Interviewer: What is the target, and where is the site?

Designer: It is Cx9C motif-containing protein 4, from Neoptera. The site is mostly helical, with hydrophobic patches beside glutamates and some flanking loops.

Interviewer: The target sequence is MKKDPCKPFACNIQKCLTEHNFQESSCAVEIEELRQCCQLWREKSLVCSGIDVTPPEAAPPNKKPSAAGSSKQ

The starting antibody Fv is VH: EVKLEESGGGLVQPGGSMKLSCATSGFDLDFYDMDWVRQSPEKGLEWVAEINSELFGYATYYAESVKGRFTISRDDSKRRVYLQMNTLRAEDTGIYYCTGVRMLSKVIEYWGQGTLVTVSA VL: DVVMTQTPLSLPVSLGNQASISCRSSQSLLDKYGFNALHWYLQKPGQSPKLLIYKASYRDSGVPDRFSGSGSGTDFTLKISRVEAEDLGVYFCSQSLQLPLTFGSGTKLEIK

Backbone model:
Amino acid sequence: MKKDPCKPFACNIQKCLTEHNFQESSCAVEIEELRQCCQLWREKSLVCSGIDVTPPEAAPPNKKPSAAGSSKQ
Amino acid sequence: EVKLEESGGGLVQPGGSMKLSCATSGFDLDFYDMDWVRQSPEKGLEWVAEINSELFGYATYYAESVKGRFTISRDDSKRRVYLQMNTLRAEDTGIYYCTGVRMLSKVIEYWGQGTLVTVSA
Amino acid sequence: DVVMTQTPLSLPVSLGNQASISCRSSQSLLDKYGFNALHWYLQKPGQSPKLLIYKASYRDSGVPDRFSGSGSGTDFTLKISRVEAEDLGVYFCSQSLQLPLTFGSGTKLEIK
Repeated sequence: MKKDPCKPFACNIQKCLTEHNFQESSCAVEIEELRQCCQLWREKSLVCSGIDVTPPEAAPPNKKPSAAGSSKQ
Repeated sequence: EVKLEESGGGLVQPGGSMKLSCATSGFDLDFYDMDWVRQSPEKGLEWVAEINSELFGYATYYAESVKGRFTISRDDSKRRVYLQMNTLRAEDTGIYYCTGVRMLSKVIEYWGQGTLVTVSA
Repeated sequence: DVVMTQTPLSLPVSLGNQASISCRSSQSLLDKYGFNALHWYLQKPGQSPKLLIYKASYRDSGVPDRFSGSGSGTDFTLKISRVEAEDLGVYFCSQSLQLPLTFGSGTKLEIK
């Protein structure tokens, strides 16, 4: 049976959001854990196909997230 | 509804052996590393051993104080975790908890009720 | 090994008052993703420990918001804004940055 190696981390996000009234800020740890899994298994996981796995050094290190409007759907 | 139930503790003489078992239900072991943590009045909470999930190859890790004497294992089809303890010492006395641990953060999300191990002559 | 030092070891408090518990680590617990690998557990009398706060400031499911965690690096604080009788027990901090996982010696919260 083929398993998606990062599905457990996606499931943890959904569980966390459900338990915290869908407040994403309460689930930042779970969201980052999925990103970490996708850094390890991006090519083997369908869950990872929409996830930005860019390492922190490839992104502006001092850029503060200030905008709520993400173009990601 | 999550349950971790340890069994197999009791009284044992120094140098003896004992095997602890942990029955799990209410959560998916595929999502968890599993650890043993013990508690004694003298040392407080002390991490003992960890076995990773299948995703991380069932890798095992041991505290230096138990390395070579204890073996952690898991049987995911039976939803059980085990700790084989050999060459027991008085210092191994304590309450042993089976724990469910998040795979990347290593936060202990679930604790069992504990089983008492007493190593005494 | 990372040494975890808790203060105080015993904390008597009147019901309704604030309690504050300190945890200090022998090295920084800040990971490369910006999270502190510091967790708080509560062991109520006669029970096993249970997760209270993870990654310094994130409450576990069902934990009342009168519990808050703060701090970064080596210095961390757990605050209880209005202590209730059900909050009594021993509070442990723990680090998960590296094996072996290590724990503070505990802070016993009791009613004065």

How should I read your answers?

Designer: Every structure and every change in binding is computed, not measured. H: and L: mark the binder's heavy and light chains, each numbered sequentially, and unprefixed residues are the target's. Each variant is built on and compared with the incumbent, the best design so far.

Interviewer: Take F to Y at L:35, Y to H at L:54 and S to R at L:61. L:F35 packs against A28, V29 and E32, L:Y54 against V29 and E30, hydrogen-bonding to the latter, and L:S61 against E19. Is binding weaker?

Designer: Yes, it is predicted weaker. The pose moves, L:Y35 loses A28 and L:H54 loses E30. L:R61 pairs with E19 but sits near the like-charged K15, probably a poor trade.

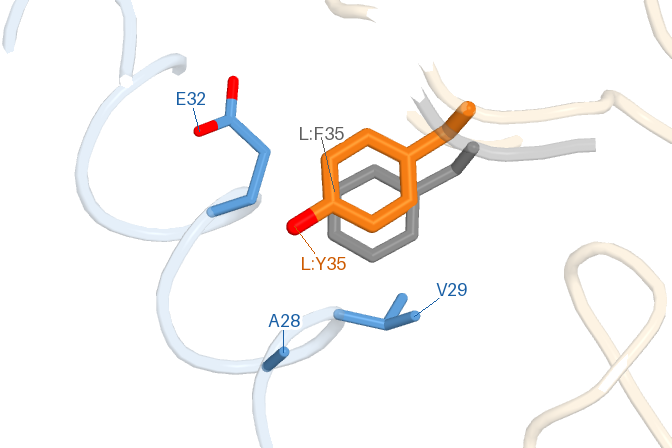
F to Y at L:35 beside A28, V29 and E32, with the old side chain gray, the new orange and the target blue. Each close-up shows one of several predicted models, with close polar atoms joined by dashes; the discussion ignores those that don't recur across predictions.

Interviewer: Now Y to F at L:58 and R to S at L:59. The tyrosine covers S26, A28 and V29; the arginine grazes H20. Is this stickier?

Designer: No, about equally sticky in the prediction, so the incumbent stays. L:F58 keeps those contacts and L:S59 makes a backbone hydrogen bond with H20. The hydroxyl at L:58 seems dispensable.

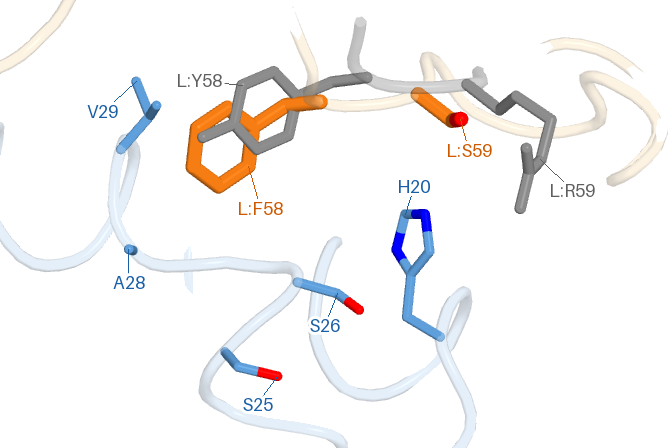
Y to F at L:58 and R to S at L:59, with H20, S26, A28 and V29.

Interviewer: Consider M to T at H:103, which rests on F9, and Y to N at L:33, which rests on E32 and Q36. Is this the better binder?

Designer: Yes, predicted better, and both substitutions carry forward. L:N33 keeps E32 and hydrogen-bonds to R35, while H:T103 only brushes F9. The pose adjusts, bringing H:F31 onto P5 and F9 and H:F56 onto L40, though H:E109 loses its salt bridge to K15. Smaller side chains may allow better seating, but neither earns separate credit.

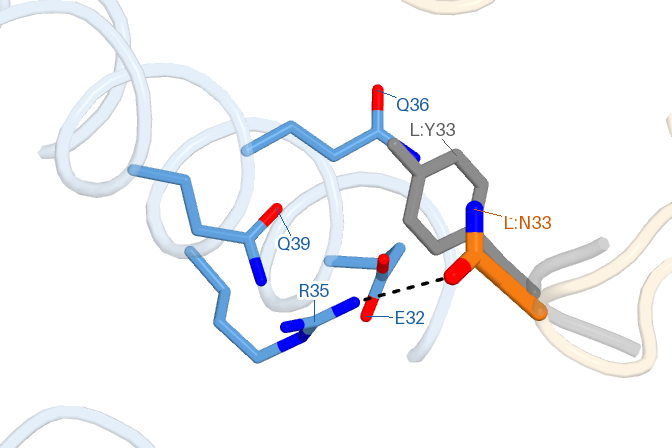
Y to N at L:33, with E32, R35 and Q36.

Interviewer: Suppose it carries L to I at H:104, F to L at L:35 and Y to V at L:54. H:L104 touches F9, E33, Q36 and C37, while the aromatics share V29. How would it fare?

Designer: Likely worse than the incumbent. H:I104 keeps its partners, but L:L35 retains only E32 and L:V54 only V29. The missing rings and E30 hydrogen bond are the likely cost.

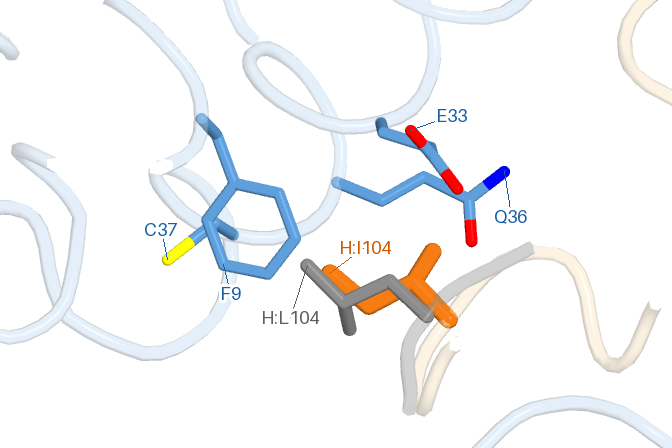
L to I at H:104, superimposed, with F9, E33, Q36 and C37.

Interviewer: Try F to I at H:31, N to D at L:33 and Y to D at L:58. These currently meet P5, P8 and F9; E32 and R35; and S26, A28 and V29, respectively. Is binding unchanged?

Designer: No, predicted binding drops sharply. H:I31 trades P5 for N12 in a shifted pose. L:D33 pairs with R35 and hydrogen-bonds to Q36 but crowds the negative E32, and L:D58 hardly reaches its patch. Repulsion and lost packing plausibly add up.

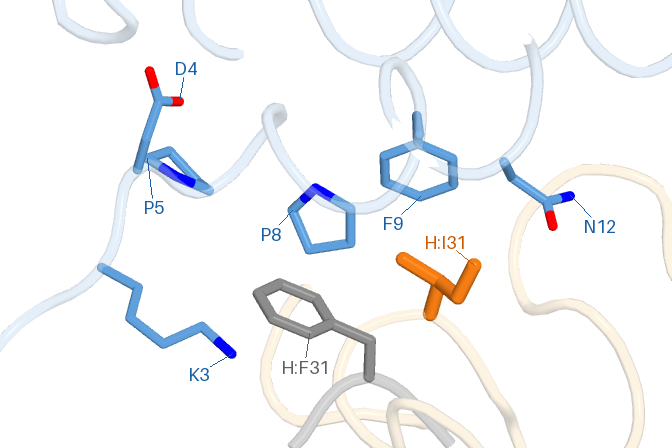
F to I at H:31, with P5, P8, F9 and N12.

Interviewer: What about D to Y at H:30, L to Q at H:104 and R to E at L:59? H:D30 pairs with K3, H:L104 lies between F9 and Q36, and L:R59 skims H20. Is that neutral?

Designer: No, it is computed to be detrimental. The binder repositions, H:Y30 merely leans on K3, and H:Q104 loses Q36 and C37. L:E59 gains a salt bridge to K64, apparently too little to offset a polar group in a greasy spot.

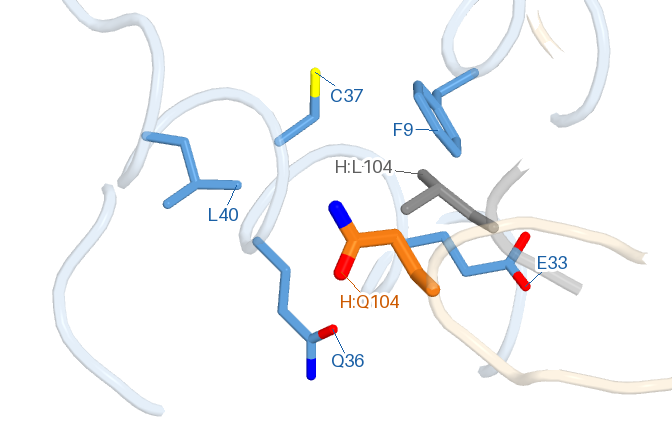
L to Q at H:104, with F9, E33, Q36 and C37.

Interviewer: Might L to W at H:104, by F9 and C37, with F to Y at L:35, over A28, V29 and E32, weaken binding?

Designer: Yes, it is predicted far weaker. H:W104 additionally reaches L40 and W41, and L:Y35 hydrogen-bonds to the A28 backbone. Those gains don't explain the loss, though the displaced pose suggests tryptophan may be too bulky.

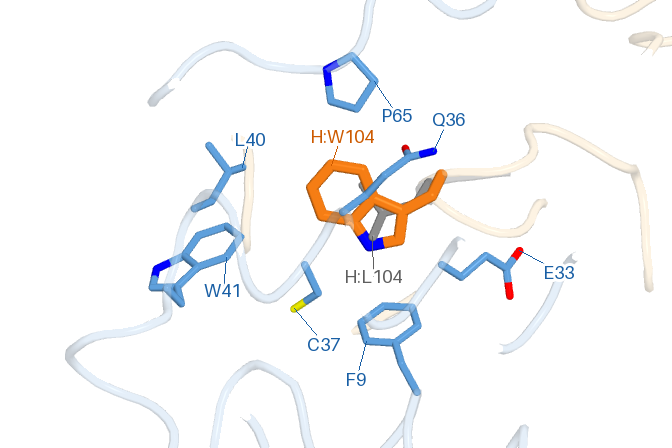
L to W at H:104, superimposed, with F9, C37, L40 and W41.

Interviewer: Pair L to W at H:104 with S to D at H:105 instead. Both original residues touch E33, the serine through a hydrogen bond. Any stickier?

Designer: No, far less sticky by prediction, and no reliable pose emerges. I can only infer that aspartate would repel E33, perhaps compounding the tryptophan's bulk.

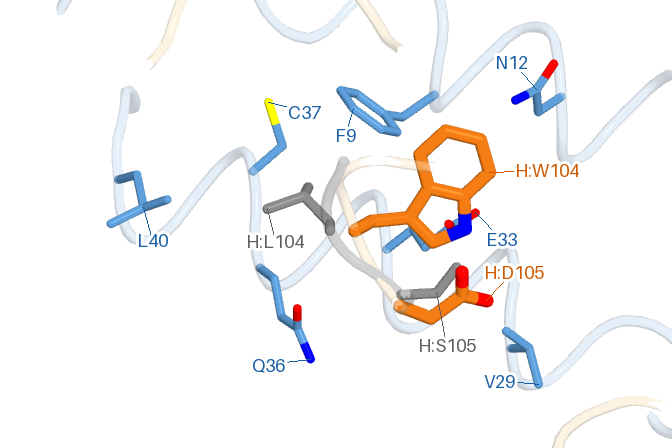
L to W at H:104 and S to D at H:105, placed on the incumbent's pose near F9, E33 and Q36.

Interviewer: Take R to S at H:102, which bridges E30 and E33, and Y to T at L:58, which covers S26, A28 and V29. Is that better?

Designer: No, predicted far worse, with too uncertain a placement to read contacts. Serine offers the glutamates no countercharge and threonine has little reach, so both may contribute.

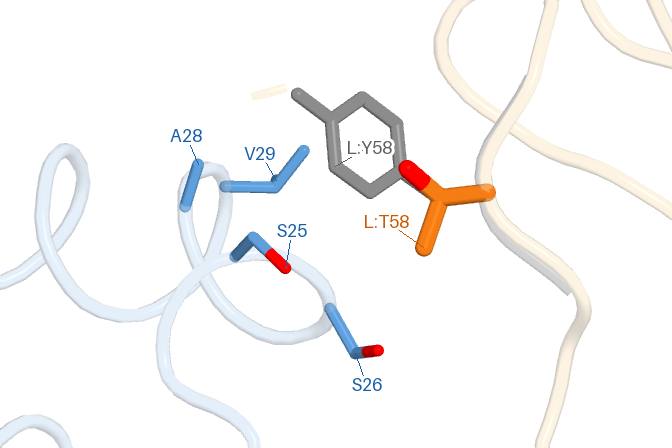
Y to T at L:58, placed on the incumbent's pose near S26, A28 and V29.

Interviewer: How would it fare with Y to N at L:58, on that same patch, and R to H at L:59, at the edge of H20?

Designer: Likely worse than the incumbent. L:H59 remains marginal, while L:N58 loses A28 and only grazes S26 and V29. Since phenylalanine is tolerated, the ring probably matters.

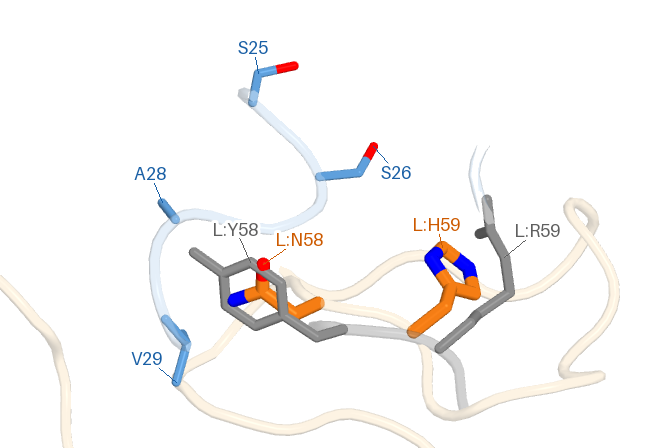
Y to N at L:58 and R to H at L:59, with S26, A28 and V29.

Interviewer: Now F to E at H:31, R to Y at H:102 and Y to N at L:54. The originals meet P5, P8 and F9; E30 and E33; and V29 and E30. Does binding hold steady?

Designer: No, it falls steeply in the model. H:E31 keeps only P8, H:Y102 turns toward P8, F9 and N12, and L:N54 scarcely touches V29. H:S105 also loses its hydrogen bond to E33. Abandoning the glutamates likely hurts, as does thinner packing.

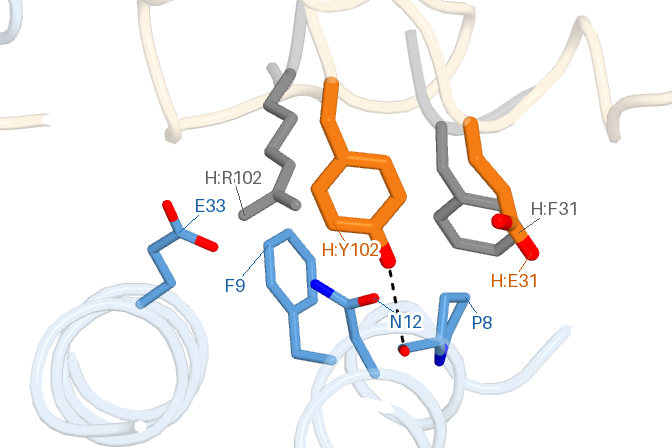
R to Y at H:102 and F to E at H:31, superimposed, with P8, F9, N12 and E33.

Interviewer: Consider L to I at H:55, K to G at L:32 and N to Y at L:33. H:L55 contacts F9 and W41, L:K32 has no steady partner, and L:N33 meets E32 and R35. Is this neutral?

Designer: No, the predicted effect is detrimental. L:G32 and L:Y33 approach the loop around P60, but the R35 hydrogen bond goes. H:I55 leaves F9 and W41 for a backbone bond with S66. Loop contacts may be poor replacements for helical ones.

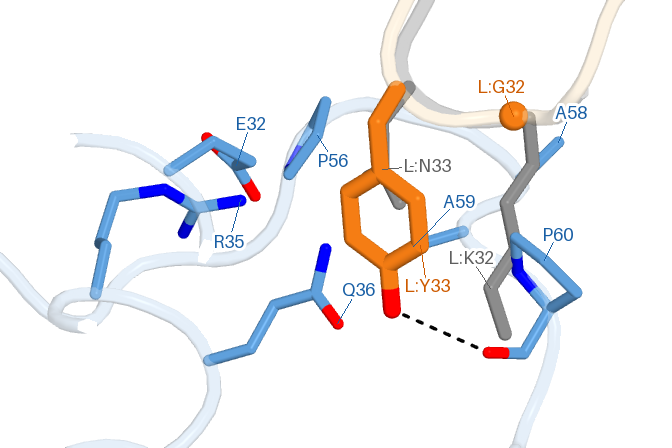
N to Y at L:33 and K to G at L:32, superimposed, with E32, R35, P56 and P60.

Interviewer: I wonder whether F to I at L:35 and Y to F at L:58 weaken it. Both originals rest on A28 and V29.

Designer: Yes, it is predicted much weaker. The pose changes and L:I35 keeps only E32, while L:F58 holds its contacts. That phenylalanine is tolerated in an earlier variant, so suspicion falls on L:35.

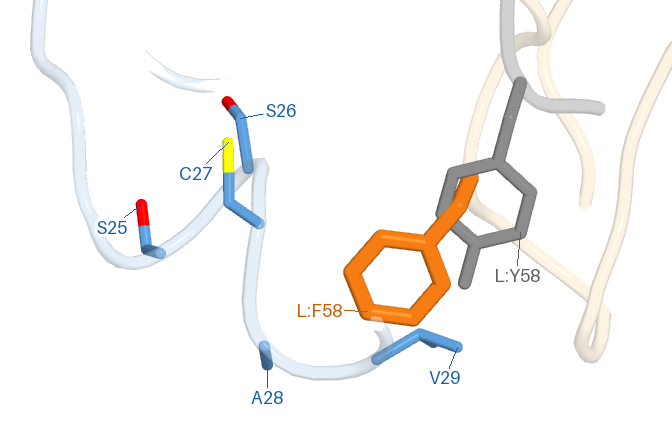
Y to F at L:58, with S26, A28 and V29.

Interviewer: Try D to E at H:30, F to Y at H:31 and L to F at H:104. These presently touch K3; P5, P8 and F9; and F9, E33, Q36 and C37. Is it stickier?

Designer: Yes, predicted stickier, and it becomes the incumbent. In an adjusted pose, H:Y31 adds M1 and a hydrogen bond to the D4 backbone, and H:F104 extends to L40. H:E30 just brushes M1, and the K3 salt bridges disappear. Fuller packing may outweigh that, though no substitution is isolated.

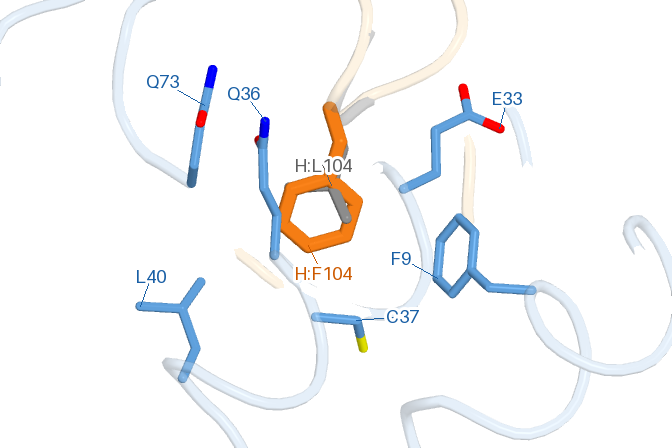
L to F at H:104, superimposed, with F9, Q36, C37 and L40.

Interviewer: Take Y to F at H:31, L to F at H:55 and K to F at L:32. H:Y31 bonds to D4 and shares M1 and F9 with H:L55, which also touches W41; L:K32 skims A58 and A59. Is this better?

Designer: No, predicted far worse. Both heavy-chain positions lose M1 and F9, the D4 bond vanishes, and the shifted binder packs less against E33. L:F32 settles on A59 and P60, which apparently cannot compensate.

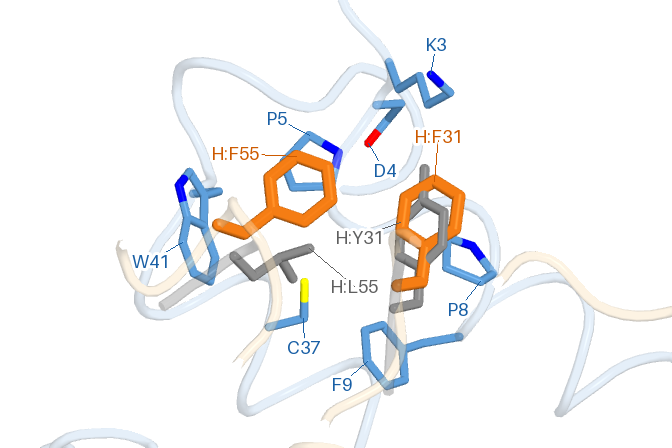
Y to F at H:31 and L to F at H:55, with D4, P5, F9 and W41.

Interviewer: What if it carries E to S at H:50, which has no stable contact, and R to F at H:102, the partner of E30 and E33?

Designer: Likely far worse than the incumbent. H:S50 stays uninvolved, while H:F102 moves to P8 and F9, and H:Y31 and H:L55 slip off F9. Losing the positive charge is the probable cause.

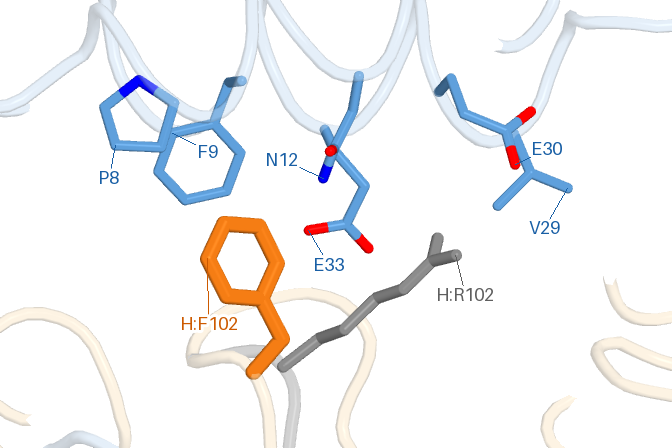
R to F at H:102, with P8, F9, E30 and E33.

Interviewer: Consider L to M at H:55, K to S at L:32 and L to F at L:101. H:L55 touches M1, F9 and W41, L:K32 grazes the loop, and L:L101 has no lasting contact. Is binding unchanged?

Designer: Yes, essentially unchanged in the prediction, so the incumbent stands. The pose shifts, H:M55 keeps only W41, and neither new light-chain residue engages. The contacts don't explain the tie, though M1 may matter little.

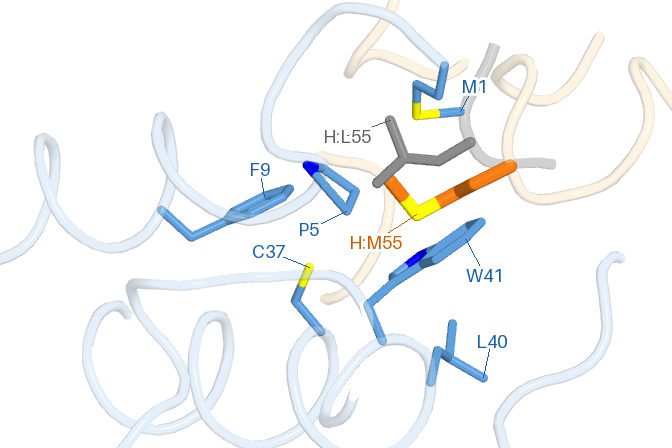
L to M at H:55, with M1, F9 and W41.

Interviewer: Which design is best overall?

Designer: The one with H:E30, H:Y31, H:T103, H:F104 and L:N33. It is predicted to bind far better than the start, with moderate confidence in its interface.

Its sequence is VH: EVKLEESGGGLVQPGGSMKLSCATSGFDLEYYDMDWVRQSPEKGLEWVAEINSELFGYATYYAESVKGRFTISRDDSKRRVYLQMNTLRAEDTGIYYCTGVRTFSKVIEYWGQGTLVTVSA VL: DVVMTQTPLSLPVSLGNQASISCRSSQSLLDKNGFNALHWYLQKPGQSPKLLIYKASYRDSGVPDRFSGSGSGTDFTLKISRVEAEDLGVYFCSQSLQLPLTFGSGTKLEIK

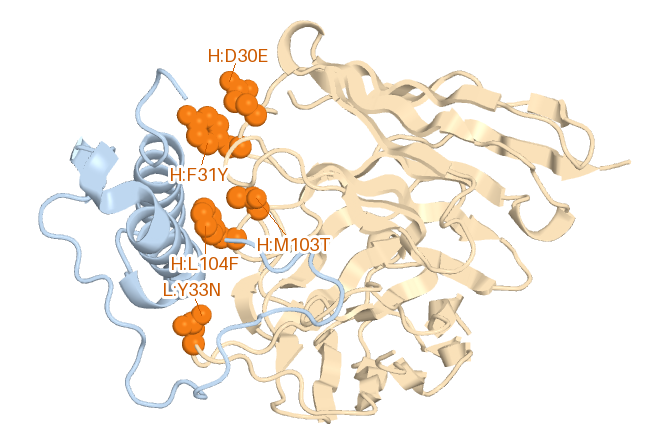
The final complex, with the target pale blue, the binder pale orange and side chains differing from the start as orange spheres.

Interviewer: What does this target want from a binder?

Designer: The predictions favor arginine at H:102 against E30 and E33, with serine at H:105 bonding to E33. Around F9, they favor phenylalanine at H:104, tyrosine at H:31 and leucine or methionine at H:55 reaching W41. Around V29, they favor phenylalanine at L:35, tyrosine at L:54 and either ring at L:58. A small neutral amide suits L:33, between E32 and R35.

They disfavor acids beside the glutamates, tryptophan or glutamine at H:104, shrinking the aromatics around V29, and trading helical contacts for outlying loop contacts. Since substitutions come in groups, each single-position preference remains an inference.